# Fitting a nanobody to a pyridoxamine 5'-phosphate oxidase domain protein

Burying a charged side chain costs it the water that normally surrounds it, so a binder facing a mixed surface must cover nonpolar groups while finding partners for polar ones. The target here, a putative pyridoxamine 5'-phosphate oxidase domain-containing protein from the Telluria group, posed this problem with a site where glutamates lay beside leucines, valines and prolines.

Target sequence: MSAPTLDPGQIAFMRSGVSISVASCDRNGMPQLVRAIGCRVSDDGRRVTVFVPEKKSQAVQRDIFATGAIAVAFTQPSTHRTMQLKSRDARVSALQPDDVQLVEAYRDAFVAEVGAIGFREAMVRTLLSCLPEELVALSFCPSEAYSQTPGPNAGKKLEAGE

Starting nanobody sequence: QVQLQESGGGLVQPGGSLRLSCAASGSIFNIVNMGWYRQTPGNQRELVATIFSGGFTYYADSLKGRFTISRENAENTVYLQMNSLKPEDTAIYYCKYRGYSRDSPITHYWGQGTQVTVSS

Predicted starting complex, target first:
């Protein structure tokens, strides 16, 4: 099975101030959702890590342990441009030394992004708050990638080099 | 079954130093971070410092510069060096480990606590 490879433009979008939604499901298909507060992509573009607050993600963590199933949507709030990644190999992983700083950089980027459409910085920083000792890393290798941006490419499966 | 045991607490004069240690009995797989919290009567536990498995450290803002967290290379022991102690540092100090396994979400392990009293 050939997994999609993320290109530099896709990686830049994922690392920008986009809204990041993480979905999981249990063995019966019952879904759970949590907001992520940042994303890291491996140098080879094949492994994605998202960061979630521990207390808000307990149900997602249990689902991921049971099924490995994950879907992550990256949405630019100003344009509704959206990219979705799916996998069945998700797991909780270790934080890397720079991850706390990466999460801080993400907060700054998201504040800037939604500030342009009228959201107050203090409200956004409260939404994204998480003590460093409460961060959880969820790691996976995407097996599917999709565009959900409104327009002629809506729902189009993404391939390497597009 | 994992048990955490703190040591190194006690009575010290203002300006003095103490070194707390915390050792785990039993196996903790996939340690995410280890740290220290403290609690005064009538208050919730508050973070003092944490060290992540990759070496990153984080301190409560009011304590930075006086307290240093570190770990042994064997990874089951965490230390808190407390210098320039003040009477307001009087509290019960708890160690906490956070870890995970393939069978469960992240689990918190707490020690029993060790009393630190800063008084003349």

All structures and binding changes described here were computed, not measured. Residues are numbered sequentially along each chain, without an antibody numbering scheme.

In the starting model, the nanobody's framework and CDR2 surrounded target E133, with CDR2 also reaching target L95, V100 and P132. CDR3 met target E54, Q61, R62, V92 and V136. Every mutation below was made in the nanobody, and each variant was built on and compared with the current lead, initially the starting design.

## Variant 1: S53F and R98L

S53F with R98L greatly underperformed in silico. In CDR2, S53 had grazed target A94 and L95. In CDR3, R98 had formed a salt bridge with target E54 and hydrogen bonds to the target backbone at E133 and L135, which a leucine side chain cannot make. The variant had no reliable modelled placement, and either mutation could have been responsible.

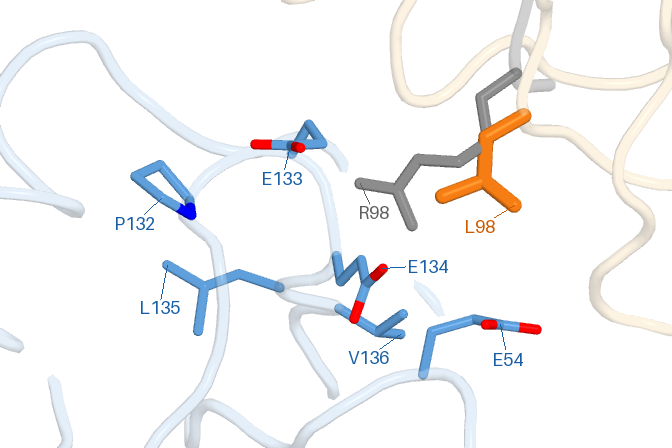
R98L is shown near target E54 and residues P132 to V136, with the old side chain gray, the new one orange and target residues blue. Throughout, dashed lines are the polar contacts of just the one model drawn; some don't hold up in repeat predictions, and the text doesn't count them.

## Variant 2: R102L

R102L in CDR3 was expected to reduce affinity. The arginine had only brushed target F65, yet the leucine variant could not be positioned with confidence. So slight a contact did not explain the loss.

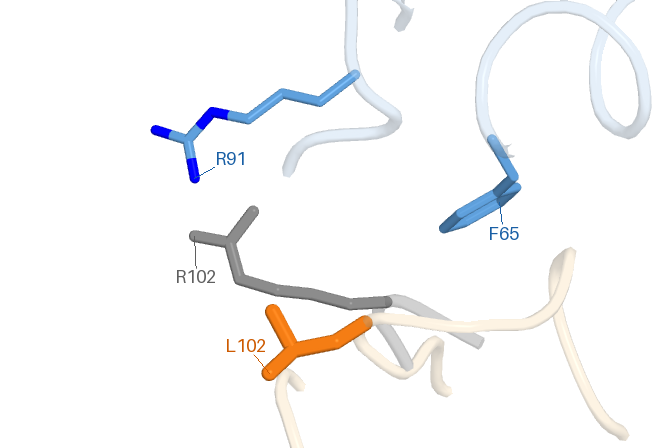
R102L is shown near target F65 and R91.

## Variant 3: H108R

H108R in CDR3 left predicted affinity about the same. A hydrogen bond to target E54 became a salt bridge, but charge pairing brought no evident gain, and the starting design remained the lead.

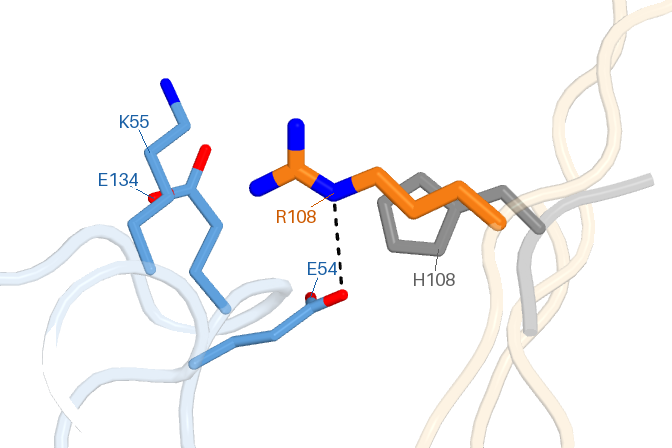
R108 replaces H108 near target E54, K55 and E134.

## Variant 4: Y58L

Y58L in CDR2 matched the lead in silico and was not kept. Leucine lay against target P132 as tyrosine had, suggesting that this contact needed no aromatic ring. Nanobody L47 and T50 lost their packing against target E133, while nanobody I106 gained contact with target Q61.

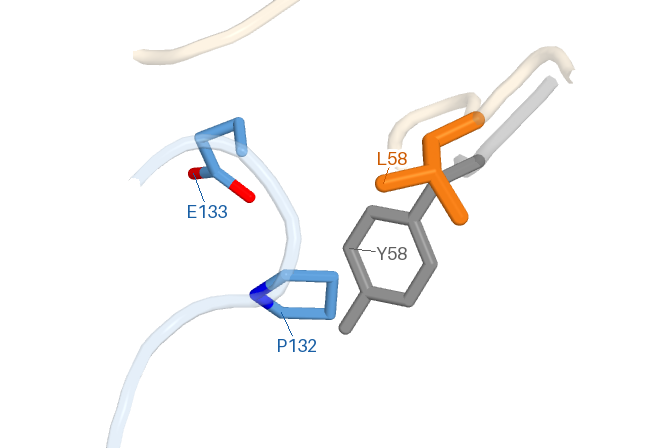
Y58L is shown beside target P132 and E133.

## Variant 5: G54A and S104G

G54A with S104G outperformed the starting design in silico and became the current lead. In CDR2, glycine had grazed target P97, whereas alanine lightly met L95 and Q96 as well. Nearby, nanobody F56 shifted from target V100 to L95 and Q96. Position 104 in CDR3 only skimmed target F65 before and after. A better seating of CDR2 may have helped, but neither mutation was tested alone.

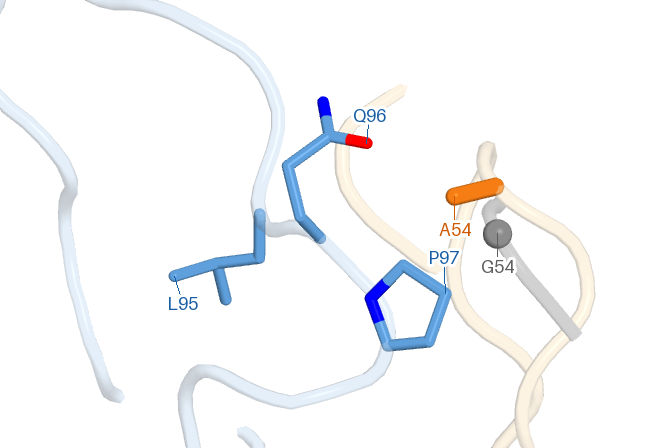
G54A is shown facing target L95, Q96 and P97.

## Variant 6: R98D and Y100S

The CDR3 pair R98D and Y100S was expected to reduce affinity sharply, and no dependable complex emerged. Aspartate put a negative charge where arginine had paired with target E54, plausibly causing repulsion. Serine removed a ring that had rested against target F65 and V92 and hydrogen-bonded to the V92 backbone. The two effects could not be separated.

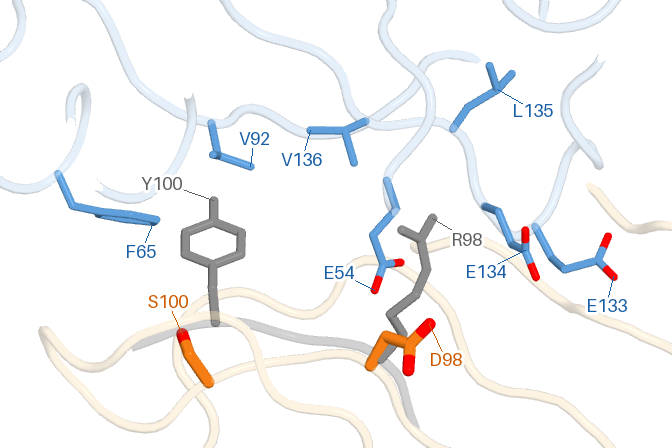
R98D and Y100S are laid onto the earlier design's pose, near target E54, F65, V92 and E133 to V136.

## Variant 7: I106V and H108R

Combining I106V and H108R in CDR3 was predicted to enhance affinity, and both were carried forward. The smaller valine gave up contact with target E54 but kept the nonpolar contacts with target V92 and V136 and a backbone hydrogen bond to target Q61. R108 again formed a salt bridge with E54. Since H108R alone had been neutral on an earlier background, the gain may have come from valine or from the combination.

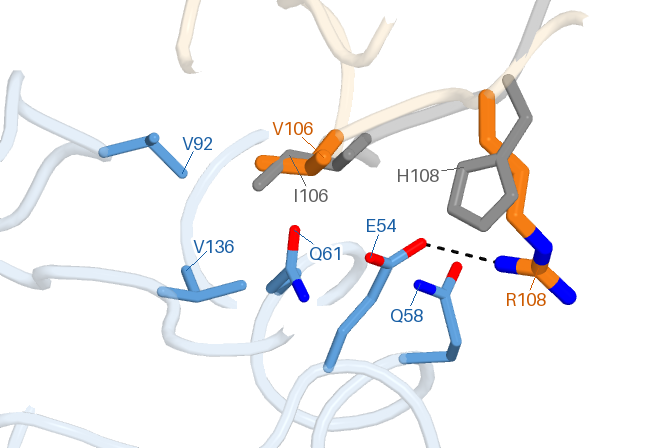
I106V and H108R are shown with target E54, Q58, Q61, V92 and V136.

## Variant 8: Y58R

Y58R outperformed the current lead by a wide margin in silico and replaced it. Arginine preserved the contact with target P132 and added a salt bridge to target E133, whose hydrogen bond partner switched from nanobody Y37 to T50. Leucine had kept the proline contact without a gain, so the likely advantage was a side chain that could both lie along the proline and reach the carboxylate.

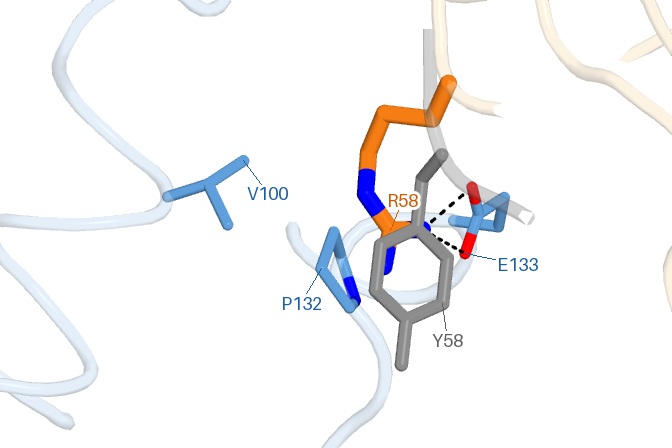
Y58R is shown near target V100, P132 and E133.

## Variant 9: Y100Q

With Y100Q in CDR3, affinity was expected to rise, making this variant the current lead. Glutamine rested against target V92 just as tyrosine had. The ring was evidently dispensable, although the contacts did not reveal why glutamine did better.

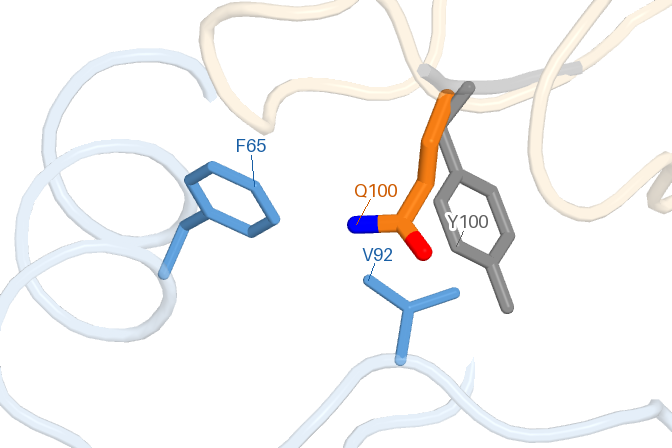
Y100Q is shown beside target F65 and V92.

## Variant 10: R58V and V106Y

R58V with V106Y fell far below the lead in silico. Valine at nanobody position 58 lost the salt bridge to target E133 and scarcely reached target P132, and the hydrogen bond from nanobody T50 disappeared too. Y106 kept contact with target V92 and V136 and gained a hydrogen bond to the target S93 backbone, but lost one to target Q58. Weaker pairing with E133 was a plausible cause, though the bulky tyrosine may have contributed.

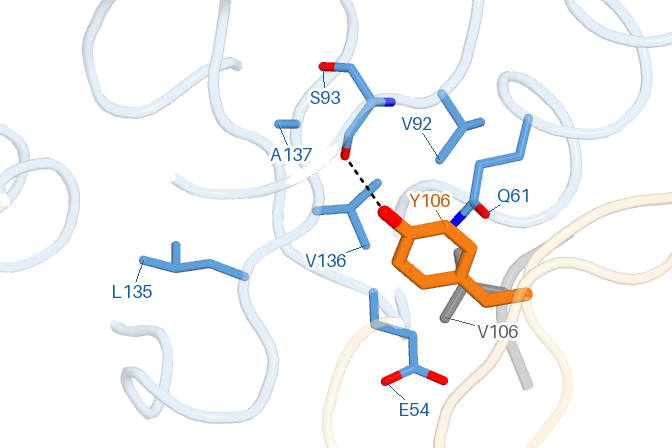
V106Y is shown among target E54, Q61, V92, S93, L135 and V136.

## Variant 11: R98S and P105D

R98S and P105D together made little difference to predicted affinity and were not retained. Serine gave up arginine's salt bridge and hydrogen bonds, only grazing target E54, while nanobody N33 picked up the target E133 backbone. In CDR3, D105 kept proline's contacts with target Q58, Q61 and R62 and added a salt bridge to R62. Gains may have offset losses, or R98 may have mattered less than its contacts implied.

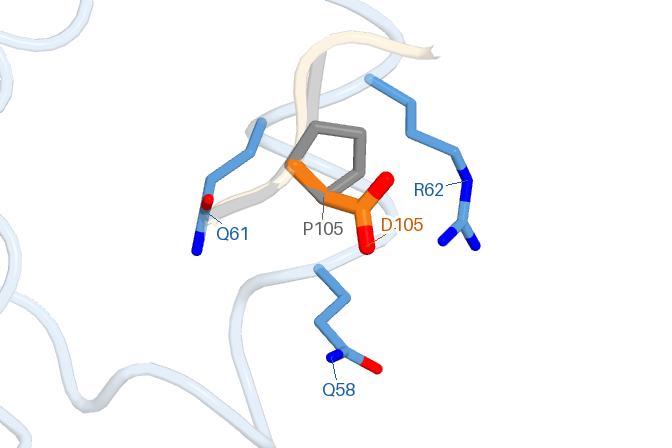
P105D is shown against target Q58, Q61 and R62.

## Variant 12: F29Y

F29Y in CDR1 performed on a par with the lead in silico and was set aside. Phenylalanine had lightly touched target F65, and tyrosine made no consistent contact, as might be expected of a peripheral position.

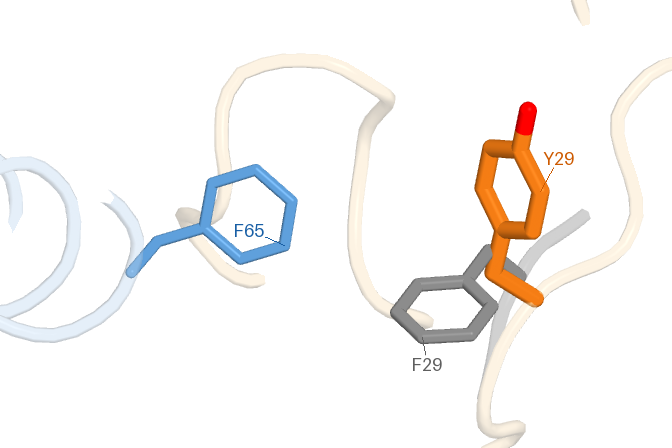
F29Y is shown near target F65.

## Variant 13: A54F

A large drop in affinity was predicted for A54F. Where alanine had skimmed target L95 and Q96, phenylalanine pressed against both and against P97. However, nanobody F56 lost its contacts with all three. The new ring appeared to displace its neighbour from this loop, suggesting that there was little room to spare.

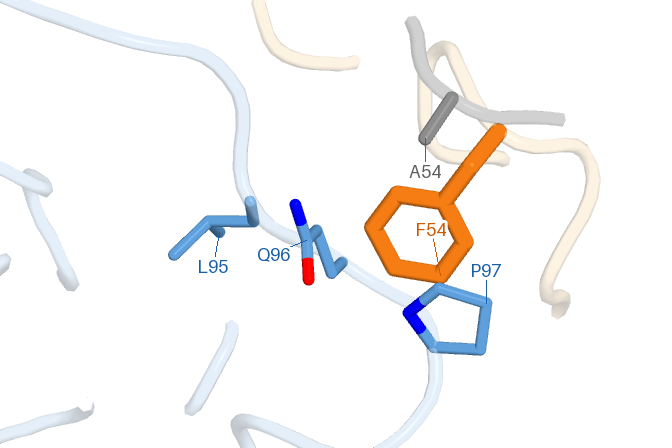
A54F is shown against target L95, Q96 and P97.

## Variant 14: P105W

P105W left computed affinity essentially unchanged and was not adopted. Tryptophan met the same helical target residues as proline: Q58, Q61 and R62. Nanobody F29 gained contact with target F65, while nanobody V106 lost its backbone hydrogen bond to Q58. The position seemed to tolerate bulk without rewarding it.

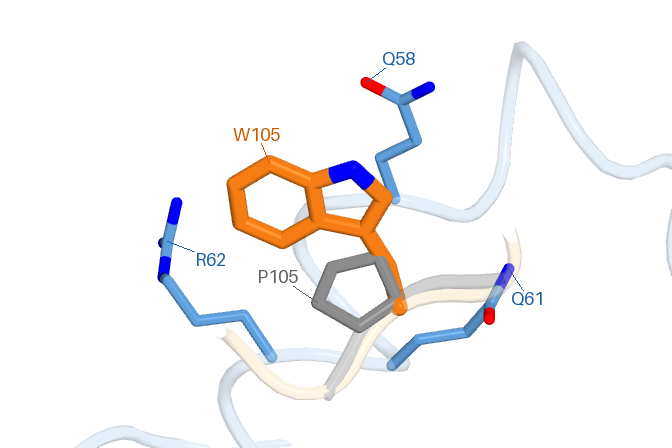
P105W is shown beside target Q58, Q61 and R62.

## Variant 15: R98N

R98N was roughly neutral in silico, so the lead kept arginine. Asparagine replaced the salt bridge to target E54 with a hydrogen bond and still bonded to the target E133 backbone, now joined by nanobody N33. This single mutation indicated that, in this background, a neutral polar side chain could stand in for the positive charge.

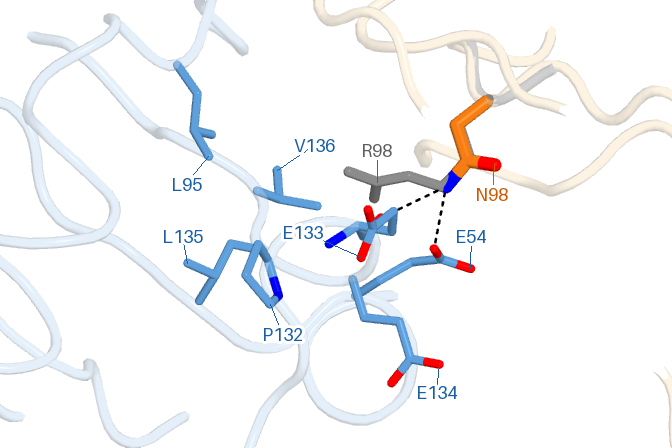
R98N is shown near target E54, L95 and P132 to V136.

## Variant 16: A54N and R58K

A54N with R58K was expected to reduce affinity greatly. Asparagine hydrogen-bonded to the target L95 backbone and met target P97, but nanobody F56 lost contact with L95. Lysine, though still positive, formed no salt bridge with target E133 and hardly touched target P132, and nanobody T50 also lost hold of E133. Crowding at position 54, the loss of arginine's longer, branched head group, or both could have been the cause.

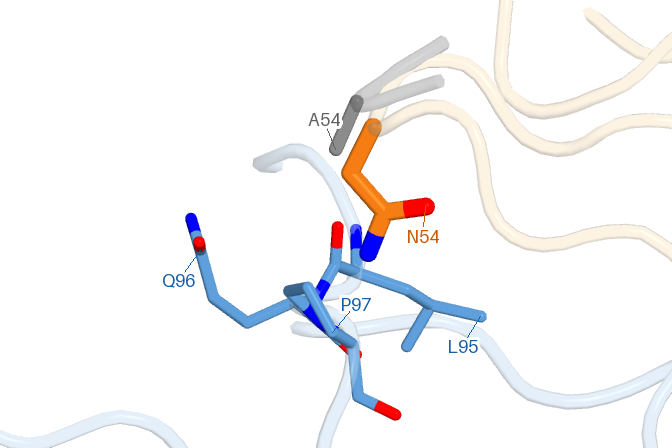
A54N is shown facing target L95, Q96 and P97.

## Variant 17: F56H and R108K

F56H with R108K brought no appreciable change in silico and was not kept. In CDR2, histidine lost phenylalanine's contact with target L95, stayed against Q96 and P97, and added a hydrogen bond to the Q96 backbone. Lysine preserved both salt bridges that R108 had by then formed, to target E54 and E134.

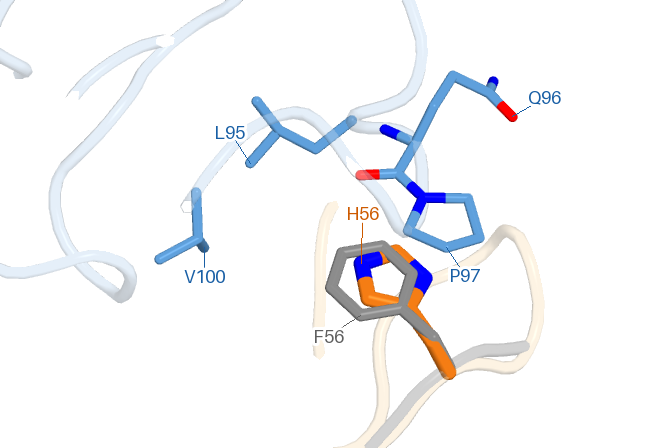
F56H is shown near target L95, Q96, P97 and V100.

## The final design

Variant 9 was the best overall, carrying G54A, Y58R, Y100Q, S104G, I106V and H108R. It far outperformed the starting nanobody in silico, and its interface was predicted with confidence.

Final sequence: QVQLQESGGGLVQPGGSLRLSCAASGSIFNIVNMGWYRQTPGNQRELVATIFSAGFTRYADSLKGRFTISRENAENTVYLQMNSLKPEDTAIYYCKYRGQSRDGPVTRYWGQGTQVTVSS

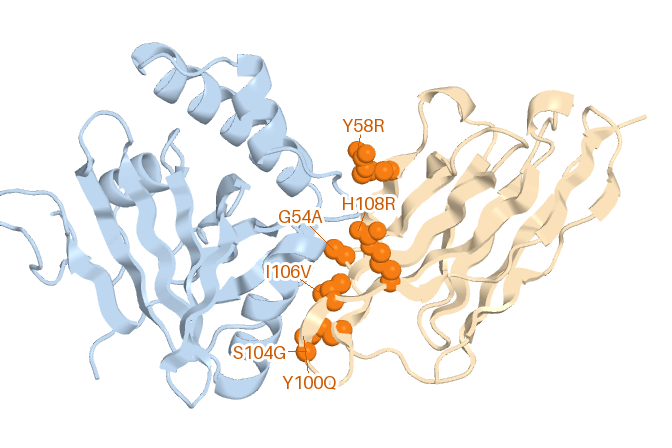
The whole final complex is shown with the target pale blue, the nanobody pale orange and the side chains that differ from the start as orange spheres.

## What the predictions favored

The clearest preference was for arginine at nanobody position 58, lying along target P132 and pairing with E133, supported by nanobody T50. Both variants that replaced this arginine did much worse, although each carried a second mutation. At the target's L95 to P97 loop, the predictions favored a small residue at nanobody position 54, leaving room for a ring at 56.

In CDR3, they favored a compact nonpolar residue at 106 against target V92 and V136, and glutamine over tyrosine at 100. Target E54 and E134 accepted either arginine or lysine at nanobody position 108. Position 98 accommodated arginine or a neutral polar residue, while 105 tolerated very different side chains.

The predictions argued against bulk at nanobody position 54 and leucine at 102, and less certainly against leucine or aspartate at 98. Extra contacts alone were a poor guide, particularly when they came at a neighbour's expense.